The starting design was a nanobody of 120 residues, and it had no well-defined position on its target, a DUF370 domain-containing protein from Veillonella. All structures and effects were computed, not measured, with each effect obtained by comparing the scores of predicted interfaces.

Target sequence: MYLDVGFGYKLAVNEIYALLPINILSVKNLALEKRKQGKMIRATKGRKGRSLLLLKNGMVCVSAYTTDEIVNNIHELNIVNRNGGKLDDE

Starting binder sequence: DVQLVESGGGLVQAGGSLGLSCAASGTSIRSGRMGWYRQAPGKQREMVATSIPEDILEYADSAKGRFTISRDNAKNTVYLQMNSLKPEDTAVYYCNYEVYRSRTSKESYWGQGTQVTVSS

Predicted starting complex, target first:
Amino acid sequence: MYLDVGFGYKLAVNEIYALLPINILSVKNLALEKRKQGKMIRATKGRKGRSLLLLKNGMVCVSAYTTDEIVNNIHELNIVNRNGGKLDDE
Amino acid sequence: DVQLVESGGGLVQAGGSLGLSCAASGTSIRSGRMGWYRQAPGKQREMVATSIPEDILEYADSAKGRFTISRDNAKNTVYLQMNSLKPEDTAVYYCNYEVYRSRTSKESYWGQGTQVTVSS
């Protein structure tokens, strides 16, 4: 099951540990540190990063989606998975 | 039919720890977003921490590094471990459960709340 994190980037949902808003100074510092270590996936295509996804392997992904948008996309995947790939309201 | 019951609130000194629990009945929590919000007097209710399907965690900035959310699906219960408590953490803590039955059918449930008071 794969989550859309913007601009054609997708993450396996089971590899995501946590979701953080990037407007927090401590999260921005984490992103900078991971970038220096070569442990950052930048899924922004030059746009402003709005969320950081912390991966179980210690890497991070920066997305242009807000945390609310990521949560909504996870809910959509959960509905689709429960319904065998179909949404009820269609 | 669906009921959420919080417990574990109380009075604790600054720097201390407190564990909250929220037991659900009338629904399984496995498929939904479950977690904790808080409201201090005169403030808006704010998210503290949630557990999203596939065990993805969300933390507010105020909780990051100090609080840990976990769930036990067998007991139909979610927990919030709060460490290094500050007077600013004083609030009523509410359990919330949200589940989508379809794209257009979302159910949302709240507990009654449990008071957490942190004295200096």

Numbering runs sequentially along each chain and follows no antibody scheme. Each candidate carried replacements in the best binder so far, called the parent.

## Candidate 1: position 58

The first replacement was E to W at position 58, in CDR2, where the glutamate had no identifiable partner. The candidate was inferior by the score. With the large indole, the binder still lacked a reliable pose, so no contact explained the loss.

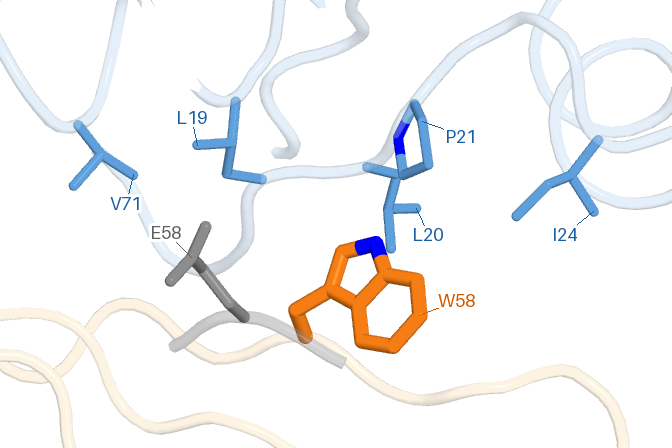
E to W at position 58 near target L19, L20, P21, I24 and V71, with the old side chain gray, the new one orange and target residues blue. In every panel, a dashed line is a polar contact in that particular model; only those that persist from model to model count as bonds in the text.

## Candidate 2: position 58

E to L at position 58 exchanged the same acid for a medium-sized hydrophobic group. This too was inferior, and the binder's placement remained uncertain.

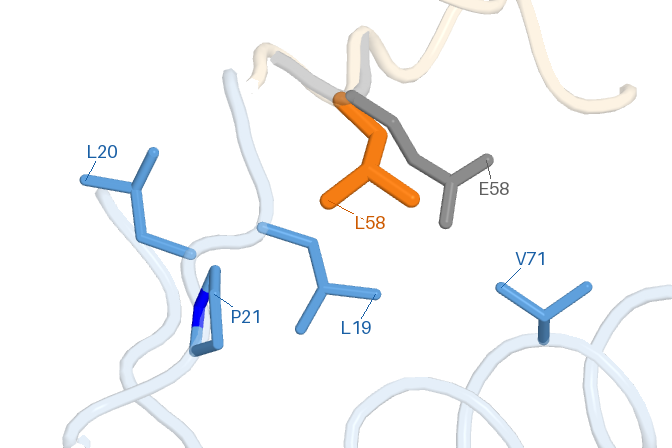
E to L at position 58, with target L19, L20, P21 and V71.

## Candidate 3: position 52

I to F at position 52 put an aromatic ring in place of a branched CDR2 side chain whose contacts were unknown. By the score it was inferior to the parent, and no dependable pose emerged.

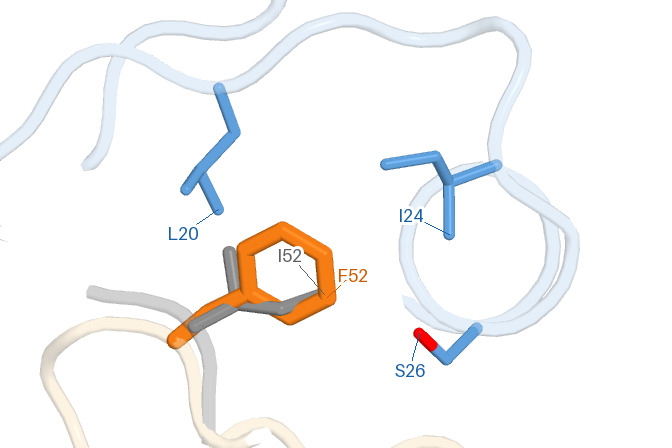
I to F at position 52 near target L20, I24 and S26, with the parent overlaid on the candidate's pose.

## Candidate 4: position 56

I to L at position 56, also in CDR2, moved a methyl branch without changing size. The result was inferior, for reasons the unsettled complex could not reveal.

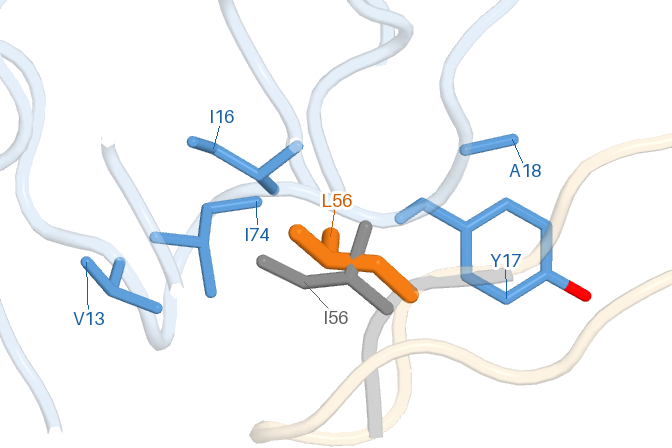
I to L at position 56, with target V13, I16, Y17, A18 and I74.

## Candidate 5: positions 53 and 58

P to L at position 53 released a backbone constraint in CDR2, while E to R at position 58 reversed a charge. The pair proved inferior by the score and left the pose unresolved.

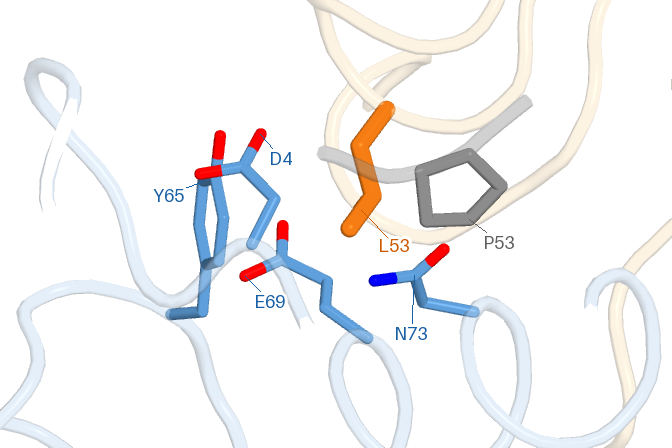
P to L at position 53 near target D4, Y65, E69 and N73, with the parent overlaid on the candidate's pose.

## Candidate 6: positions 31, 56 and 103

Each CDR received one replacement: S to T at position 31, I to V at position 56 and R to F at position 103. Together they were inferior. No trustworthy contacts appeared, and the loss could not be assigned to any one of them.

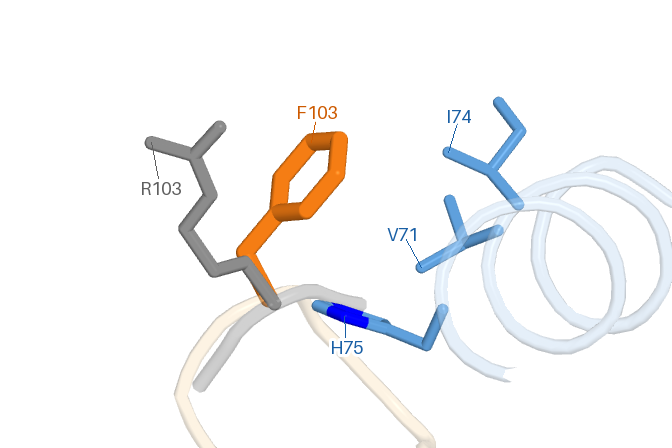
R to F at position 103 near target V71, I74 and H75, with the parent overlaid on the candidate's pose.

## Candidate 7: positions 57 and 59

In CDR2, L to M at position 57 added flexibility, and Y to V at position 59 removed a ring. The candidate was about level with the parent by the score. It had no settled pose either and was not kept.

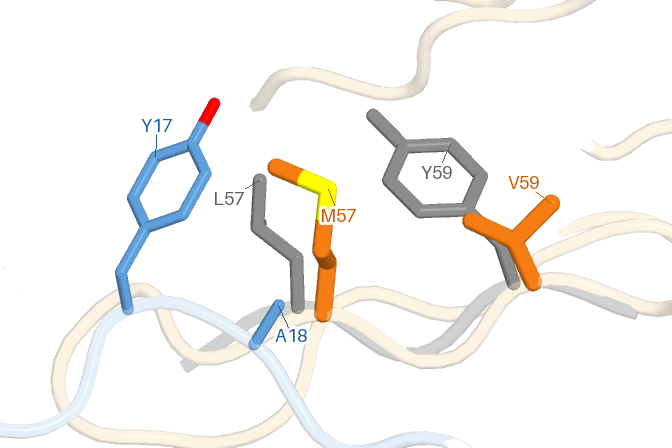
L to M at position 57 and Y to V at position 59, with target Y17 and A18.

## Candidate 8: position 58

E to T at position 58 substituted a small, neutral, polar residue for the acid. The score placed it as inferior, again with no reliable contacts to interpret.

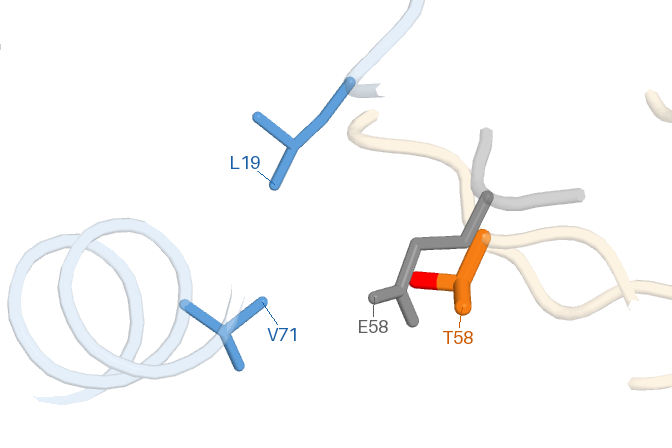
E to T at position 58, with target L19 and V71.

## Candidate 9: position 57

L to E at position 57 brought a charge to a hydrophobic CDR2 site. This candidate was inferior, and where it sat remained unclear.

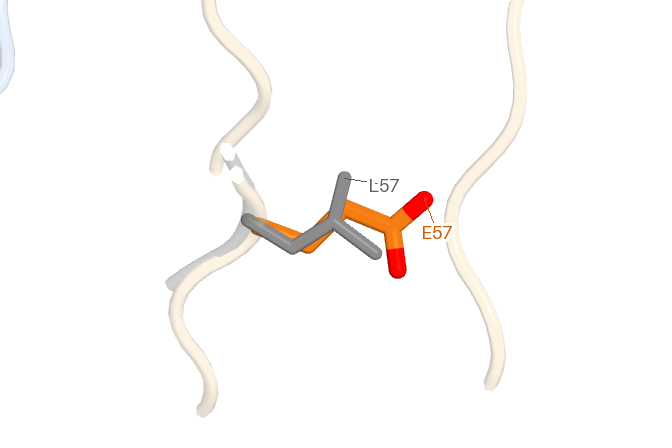
L to E at position 57, with the parent overlaid on the candidate's pose and no target residue near enough to draw.

## Candidate 10: position 53

P to V at position 53 traded the CDR2 proline ring for a small branched side chain. It came out inferior by the score, with no firm geometry to suggest why.

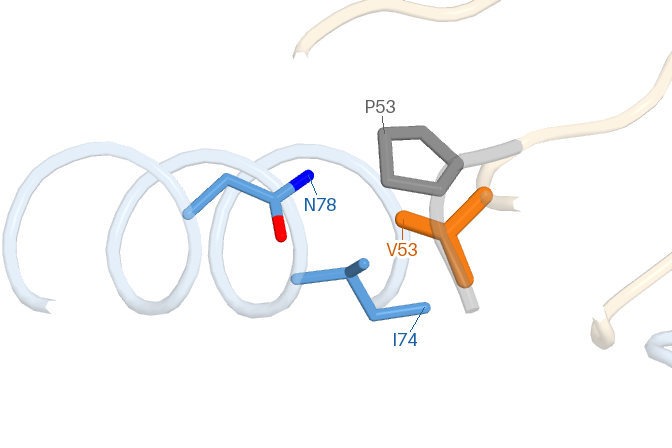
P to V at position 53, with target I74 and N78.

## Candidate 11: position 28

S to T at position 28 added a methyl group to a CDR1 residue with no assigned partner. The score was essentially unchanged, and the starting design remained the parent. The threonine made no consistent contact with the target, which may explain its neutrality.

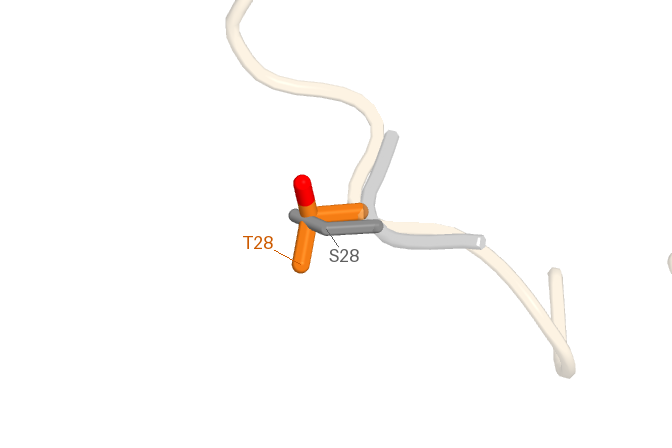
S to T at position 28, with no target residue near enough to draw.

## Candidate 12: position 54

E to Y at position 54 exchanged another CDR2 acid of unknown contacts for an aromatic residue. The candidate was superior by the score and became the parent.

The binder now had a defined pose, with its Y54 resting against target V13, I74 and N78. Two aliphatic side chains and an amide offer little to a carboxylate, which is costly to remove from water. Tyrosine probably suited this patch because it could cover nonpolar surface while tolerating a polar edge.

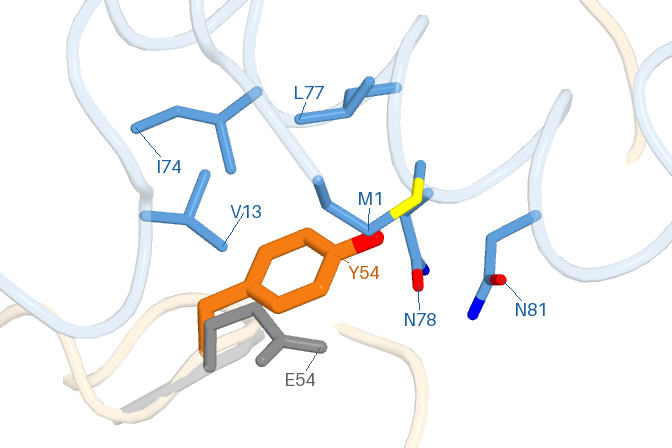
E to Y at position 54, with target M1, V13, I74, L77, N78 and N81.

## Candidate 13: positions 58 and 101

E to V at position 58 was combined with R to Y at position 101, in CDR3. The glutamate had only grazed target L19 and V71, and the arginine had made marginal contact with target R82 and D88. The combination was superior, and both replacements were carried forward.

Binder V58 packed against target L19 and V71, while binder Y101 formed a backbone hydrogen bond to target N83. Binder I52 gained contact with target V71, and binder I56 lost target A18. Valine plausibly matched its nonpolar neighbors better, and tyrosine may have relieved repulsion near target R82, but the two contributions were not separated.

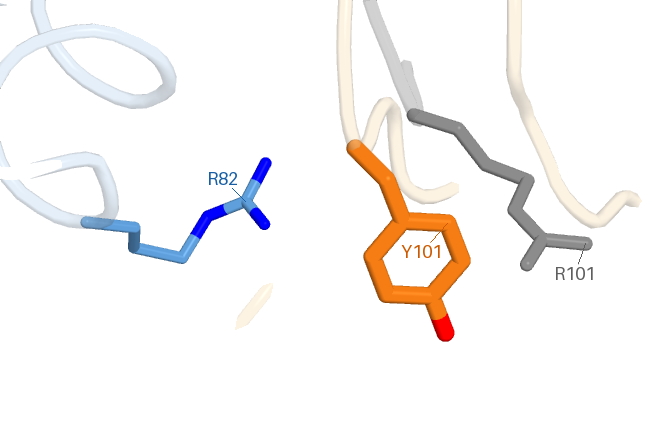
R to Y at position 101, with target R82.

## Candidate 14: position 58

V to Y at position 58 enlarged the side chain lying against target L19 and V71. By the score, tyrosine was inferior to valine.

It lay against target T67 instead and formed a hydrogen bond there. Binder S31, P53 and Y54 gained contacts with target R82, I74 and L77, respectively, but binder I52 lost target V71 and binder Y101 lost its bond to target N83. The ring seemed too bulky to fit without shifting the interface.

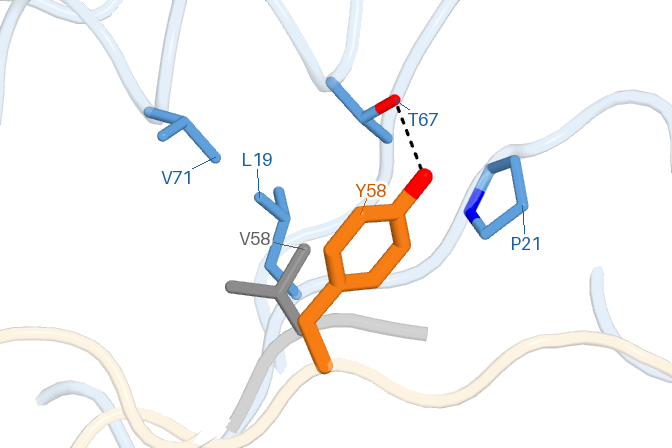
V to Y at position 58, with target L19, P21, T67 and V71.

## Candidate 15: position 102

S to W at position 102 replaced a CDR3 serine that lightly brushed target I79, L87, D88 and D89. The candidate was far inferior by the score. It lost its defined pose, perhaps because this partly acidic site had neither the room nor the chemistry for an indole.

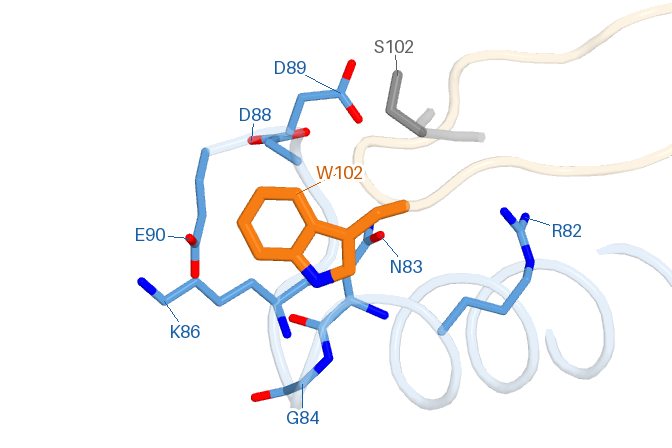
S to W at position 102, overlaid on the parent's pose near target R82, N83, D88 and D89.

## Candidate 16: position 52

I to L at position 52 reshaped a side chain that sat against target V71 and I74. The result was far superior and became the parent.

Leucine kept both partners. Beside it, binder P53 gained target I74 and H75 and binder Y54 reached target L77, although binder V58 lost target V71. Moving the branch away from the backbone probably let CDR2 settle more closely along the target helix. Shape seemed to matter more than bulk, since phenylalanine had been inferior here, albeit in a parent without a settled pose.

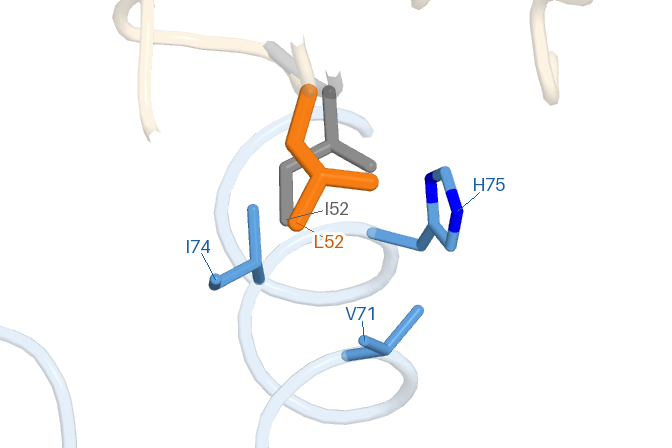
I to L at position 52, with target V71, I74 and H75.

## Candidate 17: positions 54, 100 and 101

This candidate combined Y to N at position 54, Y to D at position 100 and Y to N at position 101. Binder Y54 had covered target V13, I74, L77 and N78. In CDR3, Y100 had lain against target H75 and I79, and Y101 against target R82, with backbone hydrogen bonds to target R82 and N83, respectively. The set was far inferior by the score.

Binder N54 still touched target V13 and hydrogen-bonded to target N78. Binder D100 bonded to target H75 and kept its backbone bond, but binder N101 had no persistent partner. Elsewhere in the binder, V58 and Y59 gained contacts while S31, L52 and P53 each lost some. The new interactions apparently could not repay the lost aromatic packing, though no single tyrosine was isolated as the cause.

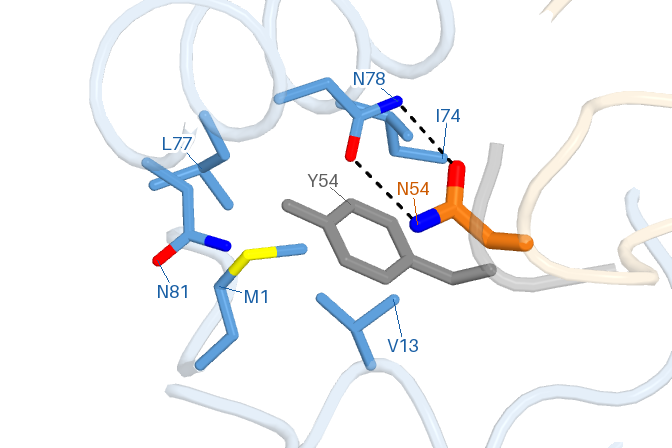
Y to N at position 54, with target M1, V13, I74, L77, N78 and N81.

## Candidate 18: positions 54, 57 and 103

Y to V at position 54 accompanied L to R at position 57 and R to S at position 103. Binder Y54 had occupied the same patch as before. Binder L57 had paired backbone to backbone with target strand residues Y17 and L19 and leaned on target Y17 and A18. Binder R103 had formed salt bridges with target E76 and D88 and touched target L87.

The candidate was far inferior, and no reliable pose survived. Reduced packing, a charge beside a nonpolar strand and the removal of salt bridges could each have contributed.

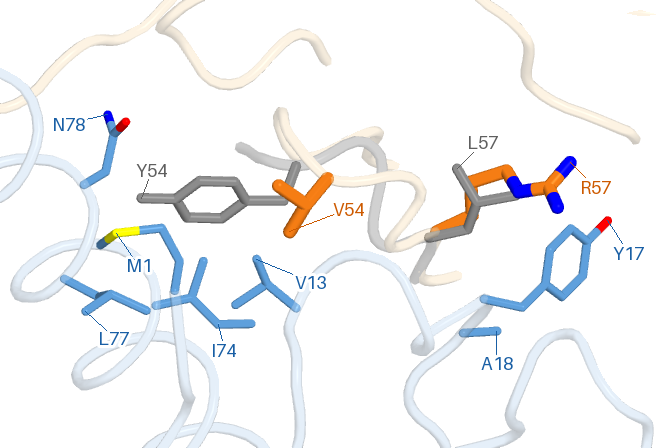
Y to V at position 54 and L to R at position 57, overlaid on the parent's pose near target V13, Y17, A18, I74, L77 and N78.

## Candidate 19: positions 28, 33 and 56

S to D at position 28 and R to K at position 33, both in CDR1, joined I to V at position 56. The serine had no stable partner, the arginine rested on target H75, and the isoleucine touched target I16, A18 and I74. By the score the candidate was superior, and all three replacements were kept.

Binder K33 and V56 retained their predecessors' partners, and binder D28 still had none. Framework K64 gained contact with target L20, while binder Y54 lost target I74. These small shifts did not explain the gain.

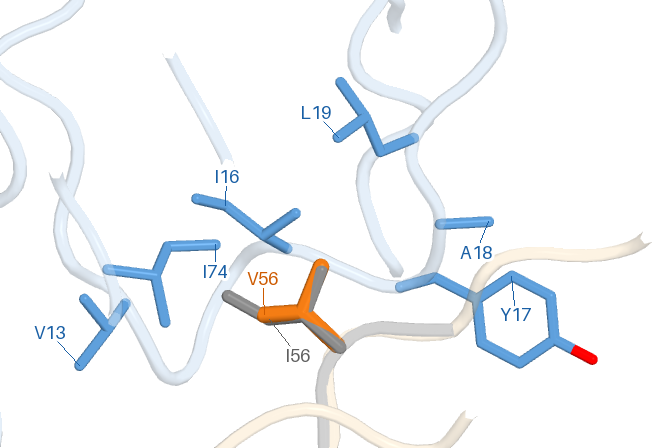
I to V at position 56, with target V13, I16, Y17, A18, L19 and I74.

## The resulting interface

Candidate 19 was the best design overall, far superior to the start by the score and with a confidently predicted interface. It differed from the start at D28, K33, L52, Y54, V56, V58 and Y101.

Final binder sequence: DVQLVESGGGLVQAGGSLGLSCAASGTDIRSGKMGWYRQAPGKQREMVATSLPYDVLVYADSAKGRFTISRDNAKNTVYLQMNSLKPEDTAVYYCNYEVYYSRTSKESYWGQGTQVTVSS

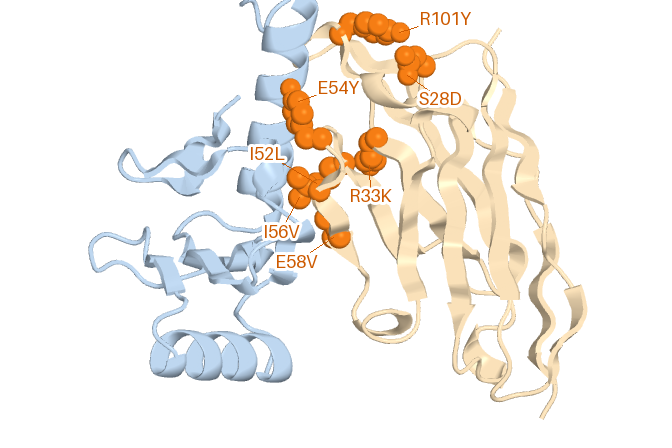
The whole final complex, with the target pale blue, the binder pale orange and side chains that differ from the start as orange spheres.

The predictions favored a largely hydrophobic CDR2 spanning a target strand and helix. Binder L52, P53 and Y54 together covered target V13 and the helix face from V71 to N78, and the leucine and tyrosine each had support from a single replacement. Aliphatic V56, L57 and V58 of the binder followed target residues 16 to 19, with L57 pairing through its backbone.

In CDR3, the favored pattern was tyrosine at positions 100 and 101 against target H75, I79 and R82, a small polar S102 beside target D88 and D89, and a positive R103 between target E76 and D88. Apart from position 102, this evidence came from combined replacements.

The predictions disfavored large rings at binder positions 58 and 102, the joint exchange of interface tyrosines for small polar residues and, less certainly, a ring at position 52 or a charge at position 57. For stronger predicted binding, they favored closely fitted nonpolar side chains in CDR2 and a complementary charge where CDR3 met the target's acids.